The starting design was an antibody Fv whose heavy chain (HC) and light chain (LC) loops lay across strands and loops of the bacterial small ribosomal subunit protein uS8. All structures and binding effects were computed, and none was measured.

Target: MTDPIADMLTRIRNANVVYRETVDVPASRMKRAIAQILKEEGFIRDYELVEDGKQGIIRLHLKYGPNRERVISGLKRISRPGLRVYAGYEELPRVLGGLGIAVLSTSKGIMTEKRARQEHIGGEVLCYVW

Starting design: VH: EVQLVESGGGLVQPGGSLRLSCAASGFTLKKYYMHWVRQAPGKGLEWVASIIETPGMISYADSVKGRFTISADTSKNTAYLQMNSLRAEDTAVYYCARGPDAVLSTNLALYYWGQGTLVTVSS VL: DIQMTQSPSSLSASVGDRVTITCRASQSNINDVAWYQQKPGKAPKLLIYSVTTLYSGVPSRFSGSRSGTDFTLTISSLQPEDFATYYCQQGRIVTLRLTFGQGTKVEIK

Co-folded model of the target and the binder:
Amino acid sequence: MTDPIADMLTRIRNANVVYRETVDVPASRMKRAIAQILKEEGFIRDYELVEDGKQGIIRLHLKYGPNRERVISGLKRISRPGLRVYAGYEELPRVLGGLGIAVLSTSKGIMTEKRARQEHIGGEVLCYVW
Amino acid sequence: EVQLVESGGGLVQPGGSLRLSCAASGFTLKKYYMHWVRQAPGKGLEWVASIIETPGMISYADSVKGRFTISADTSKNTAYLQMNSLRAEDTAVYYCARGPDAVLSTNLALYYWGQGTLVTVSS
Amino acid sequence: DIQMTQSPSSLSASVGDRVTITCRASQSNINDVAWYQQKPGKAPKLLIYSVTTLYSGVPSRFSGSRSGTDFTLTISSLQPEDFATYYCQQGRIVTLRLTFGQGTKVEIK
């Protein structure tokens, strides 16, 4: 596994395209923080931690509208191992004019660009979700 | 075969407007970063504007911001550059260019270029 | 805004020469650099992207490298078809902004 965050995003994308109710990803602290942000921002219904005798599994409960509209329209990995992408406070991206989110790793934790803007802080841009 | 064909260039007076079109074929425009780059006669390349429709990001060079508008129409597989309040210094060949698949790559290199369309802003 | 200072502005060289062109980025966070070749009356064409990656169909005599904020295009053995103008270009994915260097004209000696 060379990019665990890209793996998580790919699993979510694949499940979303075929309208699965859940998707499982191998657990980690960073993936858990991303799942929490997705829940708080309304992109997923919920997530739970499932013991598997190893590192554990994050089970994400995907969200769809009443007309089978996908709540997550897309996901894009930005910073990758081997080519990290950082944005200072002045360069914080806006996704879909603010209707989507950018997820950052900062010195104060994993957060959205909206919260990073409030905190006047930059960081590594992990992914976009919209 | 990927093709980009610019049109809409011509002679216009200062203060006038033109709309450039970039007709794309061989790919779905929605999936790619699209760019306008211009080159004044005898001068170097100057980036003008960029768009990616999903996740919906647009950017402009400072020299054109507020006067030019980049857009895309996915039903026509065409990108546009609306140029208003034109000045003599806007005289250039305008190229449309396409980057890589926006999901698979984060580089902003310009993989494919059109042949350009000439805009002359003169009294 | 980010500047790419390209040098030299022109050079004269003979077939078989090793040619080196340099672009200096105004900021250290520039990691996405491409190089283009342009002949008179033609659109530019991509040579190298992501600093070192050779674009499909481009001869292996072209290479890209980096030292700090200095990015370099090298032509190991100049060929008659390589007399052209060369441009570097940076891109910042988070702002979707691009900047070109001023260009380097490579002429026959």

Numbering is sequential along each chain, and residues without a chain label belong to the target. HC T54 and HC P55 rested against W130, while HC A102 and HC S105 made backbone hydrogen bonds to K76. LC R92 formed a salt bridge with E91, and its neighbours covered V85, A87 and V125. Each trial modified the best design so far, called the incumbent.

## Trial 1: LC N31D

LC N31D placed an acid in CDR-L1, where asparagine had touched L83. The model suggested that affinity stayed about where it was, and the change was not kept. The aspartate lay against V85 instead, apparently trading one nonpolar neighbour for another.

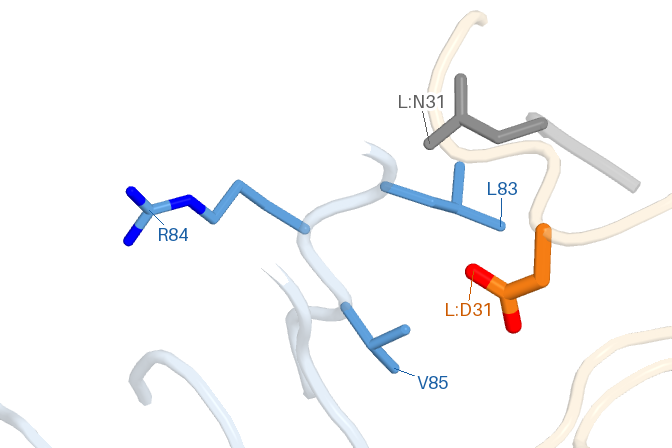
LC N31D is shown near L83, R84 and V85, with the old side chain gray, the new one orange and target residues blue. The close-ups each come from a single predicted structure, whose polar contacts are dashed; only those that persist from model to model count as bonds in the text.

## Trial 2: HC Y33W and LC N31D

LC N31D was paired with HC Y33W, enlarging a CDR-H1 tyrosine that grazed K76. Relative to the incumbent, the pair sharply lowered predicted affinity. The variant could not be placed reliably on the target. Since the aspartate alone had been tolerated, the tryptophan or the combination was probably responsible.

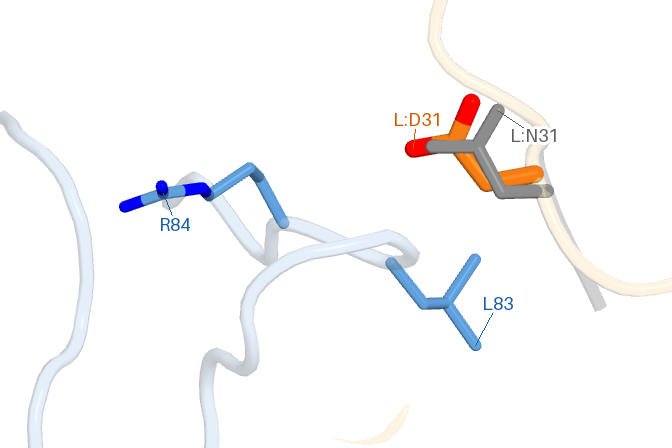
LC N31D is shown near L83 and R84, with the variant superimposed on the earlier design's pose.

## Trial 3: HC P55I and LC R92Y

HC P55I replaced the CDR-H2 proline against V95 and W130, while LC R92Y replaced the CDR-L3 arginine bonded to E91 and the Y86 backbone. Through these changes predicted affinity rose, and the variant became the incumbent. Isoleucine kept a backbone hydrogen bond with L96 and contacted K76, Y128 and W130, while tyrosine hydrogen-bonded to Y86 and E91. Better packing against the aromatic rings may have helped, although neither change was isolated.

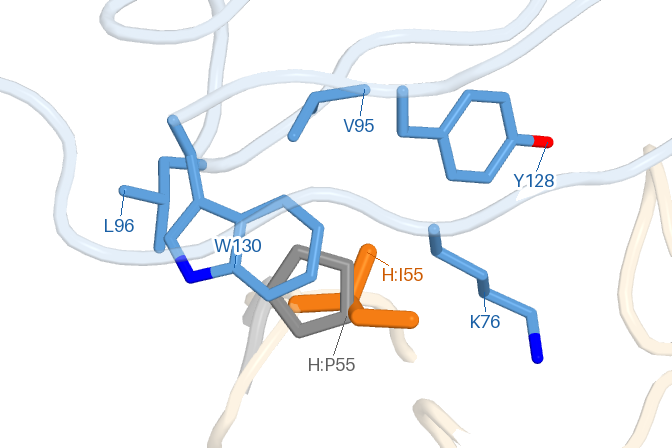
HC P55I is shown among K76, V95, L96, Y128 and W130.

## Trial 4: HC A102Q and HC T106E

In CDR-H3, HC A102Q replaced an alanine bonded to K76, and HC T106E a threonine resting on I78. The variant was expected to bind less tightly than the incumbent. The K76 bond survived and glutamate formed a salt bridge with R80, but HC T54 and HC V103 lost their packing against W130, which may have outweighed the gain.

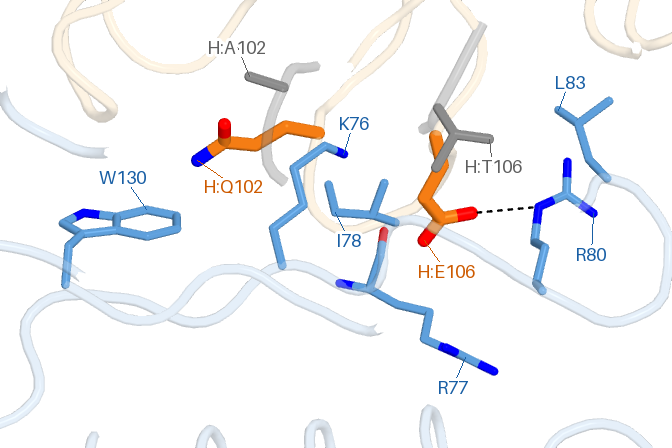
HC T106E and HC A102Q are shown with K76, I78, R80 and W130.

## Trial 5: HC T106L

HC T106L made the same position beside I78 nonpolar. Once it was introduced, the modelled interaction was about as strong as before, and the incumbent stood. Leucine reached both I78 and R80, but hydrogen bonds shifted elsewhere, and the extra packing seemed to add little.

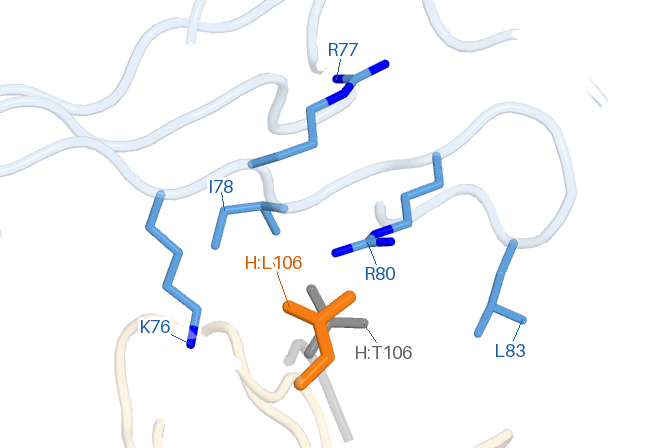
HC T106L is shown near I78 and R80.

## Trial 6: LC N31Q and LC Y92V

LC N31Q lengthened a residue contacting L83 and the R84 backbone, and LC Y92V removed the tyrosine bonded to Y86 and E91. The model suggested little difference in affinity, so neither was retained. Glutamine still touched L83, whereas valine found no lasting partner, hinting that the tyrosine's bonds were dispensable.

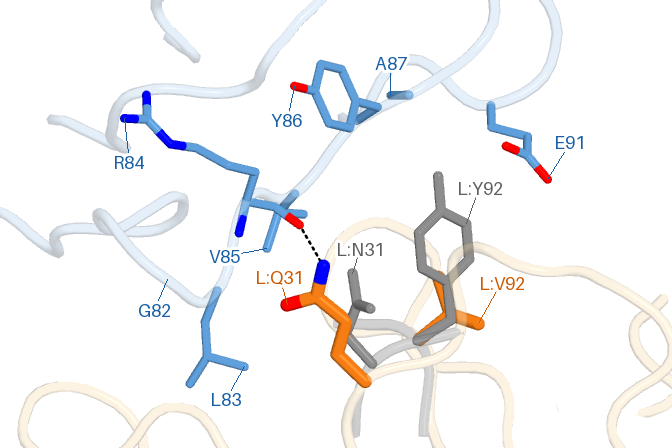
LC Y92V and LC N31Q are shown with L83, R84, Y86 and E91.

## Trial 7: HC T54K and HC I55F

HC T54K and HC I55F enlarged adjacent residues that both lay against W130. With the incumbent as the baseline, they lowered predicted affinity. Phenylalanine kept isoleucine's partners, but the backbone hydrogen bond from HC position 54 to W130 was lost, as were LC contacts with E91 and P93. Either larger side chain might have displaced the binder.

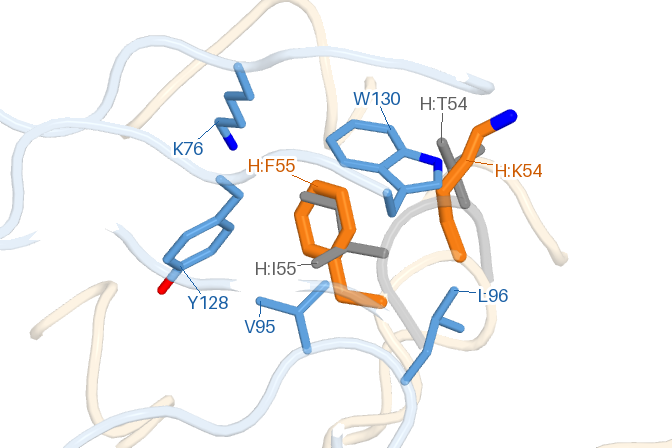
HC I55F and HC T54K are shown with K76, L96, Y128 and W130.

## Trial 8: HC I55L and LC Y92A

HC I55L reshaped the side chain against K76, Y128 and W130, and LC Y92A removed the ring beside Y86 and E91. With the binder so modified, computed affinity rose, and both changes were carried forward. Leucine retained the contacts with L96, Y128 and W130, while alanine made no persistent contact. Leucine's branching plausibly fitted better, though this trial could not apportion credit.

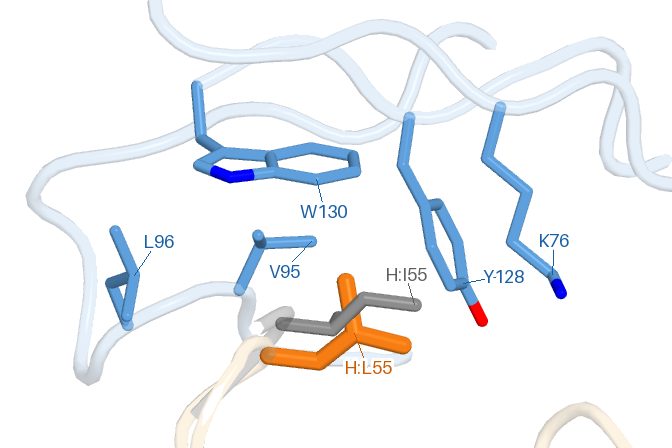
HC I55L is shown with K76, L96, Y128 and W130.

## Trial 9: HC L55T

HC L55T put a smaller, polar residue where leucine had met Y128 and W130. This variant was expected to bind far less tightly than the incumbent. Threonine preserved the L96 bond and the W130 contact but lost Y128, suggesting that nonpolar coverage of both rings mattered.

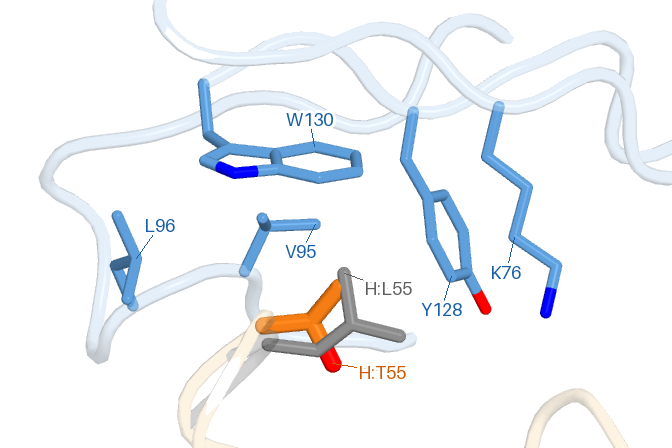
HC L55T is shown with L96, Y128 and W130.

## Trial 10: LC A92R

LC A92R restored the original arginine in place of an alanine with no stable partner. Once it was introduced, the predicted interaction strengthened, giving a new incumbent. Arginine regained the E91 salt bridge and the hydrogen bond to the Y86 backbone, which probably explained the improvement.

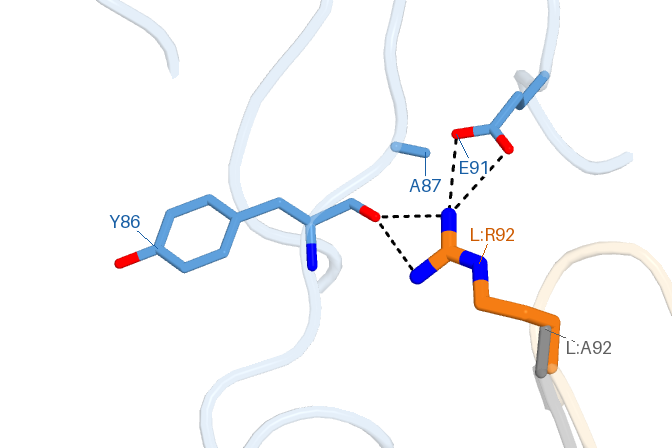
LC A92R is shown with Y86, A87 and E91.

## Trial 11: HC Y33E and HC L55I

HC Y33E replaced the tyrosine brushing K76, and HC L55I the leucine against Y128 and W130. The model suggested that affinity was lower than the incumbent's. Glutamate scarcely reached K76 and isoleucine kept leucine's partners, so the contacts did not explain the decline.

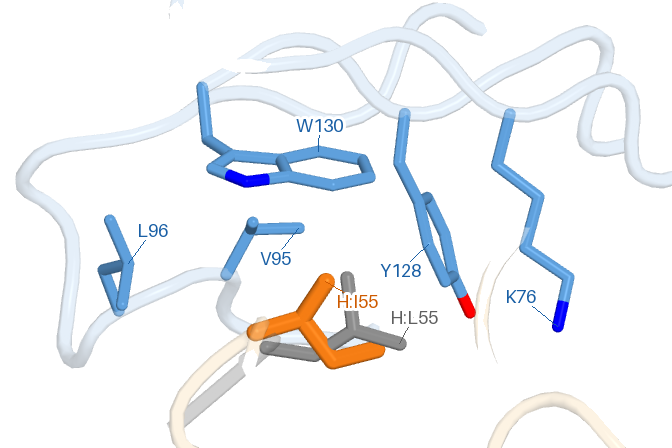
HC L55I is shown with L96, Y128 and W130.

## Trial 12: HC G56D and HC S105K

HC G56D replaced a glycine skirting R94, L96 and G97, and HC S105K a serine bonded to K76. Against the incumbent, the pair reduced predicted affinity. Aspartate leaned on L96, and lysine retained the backbone bond. Placing a charge beside leucine, or losing glycine's flexibility, may have been costly, but neither change was tested alone.

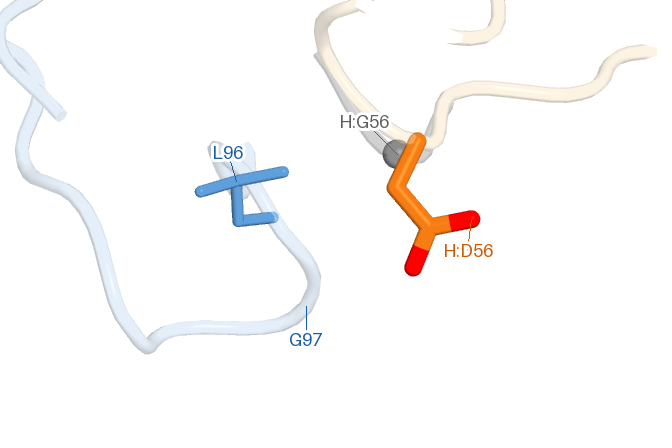
HC G56D is shown beside L96 and G97.

## Trial 13: HC L55W and HC T106E

HC L55W enlarged the residue on Y128 and W130, while HC T106E replaced a threonine now only grazing R77, I78 and R80. Through these changes, modelled affinity fell below the incumbent's. Tryptophan additionally reached K76 and V95, and glutamate again paired with R80. The cost of accommodating the ring or desolvating the acid may have exceeded these gains.

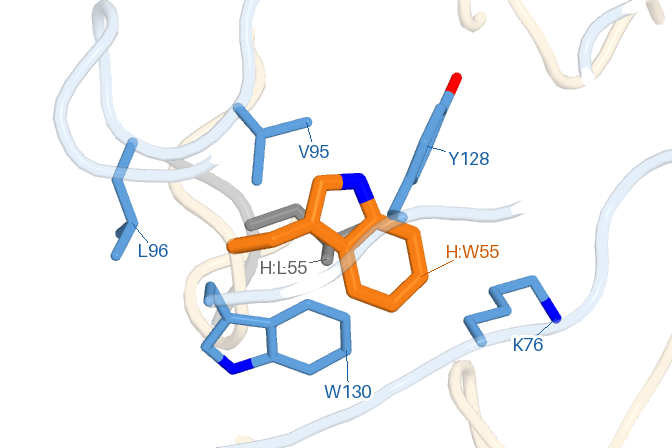
HC L55W is shown among K76, V95, L96, Y128 and W130.

## Trial 14: HC T106S

HC T106S removed a methyl group from that loosely engaged threonine. The variant was expected to bind about as well as the incumbent, which was retained. Serine only brushed K76 and R80, consistent with a peripheral position.

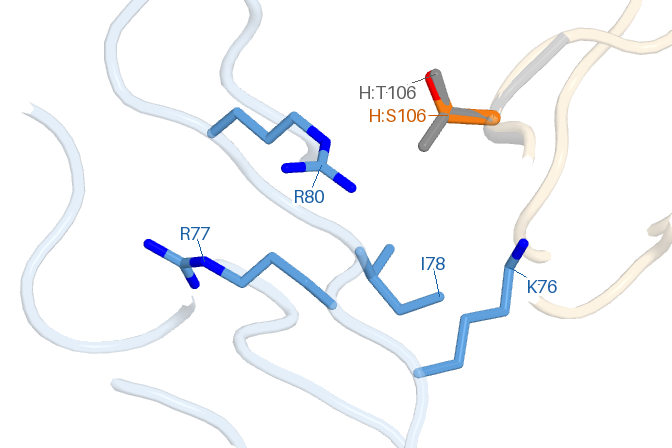
HC T106S is shown near K76, R77, I78 and R80.

## The resulting design

The best design came from trial 10: VH: EVQLVESGGGLVQPGGSLRLSCAASGFTLKKYYMHWVRQAPGKGLEWVASIIETLGMISYADSVKGRFTISADTSKNTAYLQMNSLRAEDTAVYYCARGPDAVLSTNLALYYWGQGTLVTVSS VL: DIQMTQSPSSLSASVGDRVTITCRASQSNINDVAWYQQKPGKAPKLLIYSVTTLYSGVPSRFSGSRSGTDFTLTISSLQPEDFATYYCQQGRIVTLRLTFGQGTKVEIK

Because LC R92 had been restored, it differed from the start only by HC P55L, which therefore accounted for its much stronger predicted binding.

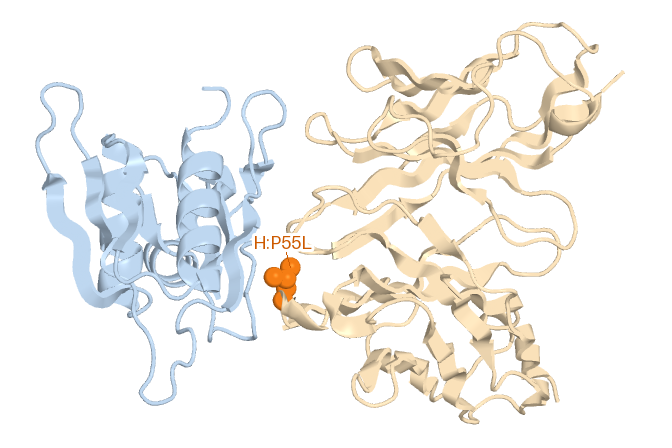
The final complex is shown with the target pale blue, the binder pale orange and HC P55L as orange spheres.

The predictions favored a medium-sized nonpolar side chain at HC position 55, preferably leucine, covering Y128 and W130 while its backbone bonded to L96. They also favored arginine at LC position 92, reaching E91 and Y86. HC T54, HC M57 and HC V103 completed the packing around the aromatic rings, and HC A102 and HC S105 held K76 through backbone bonds. LC position 31 and HC position 106 tolerated some substitutions without benefit.

The predictions most clearly disfavored small, polar threonine at HC position 55. Paired changes argued less directly against aromatic residues there, against tryptophan or glutamate at HC position 33, and against new charges at HC positions 54, 56, 105 and 106, even where a salt bridge formed.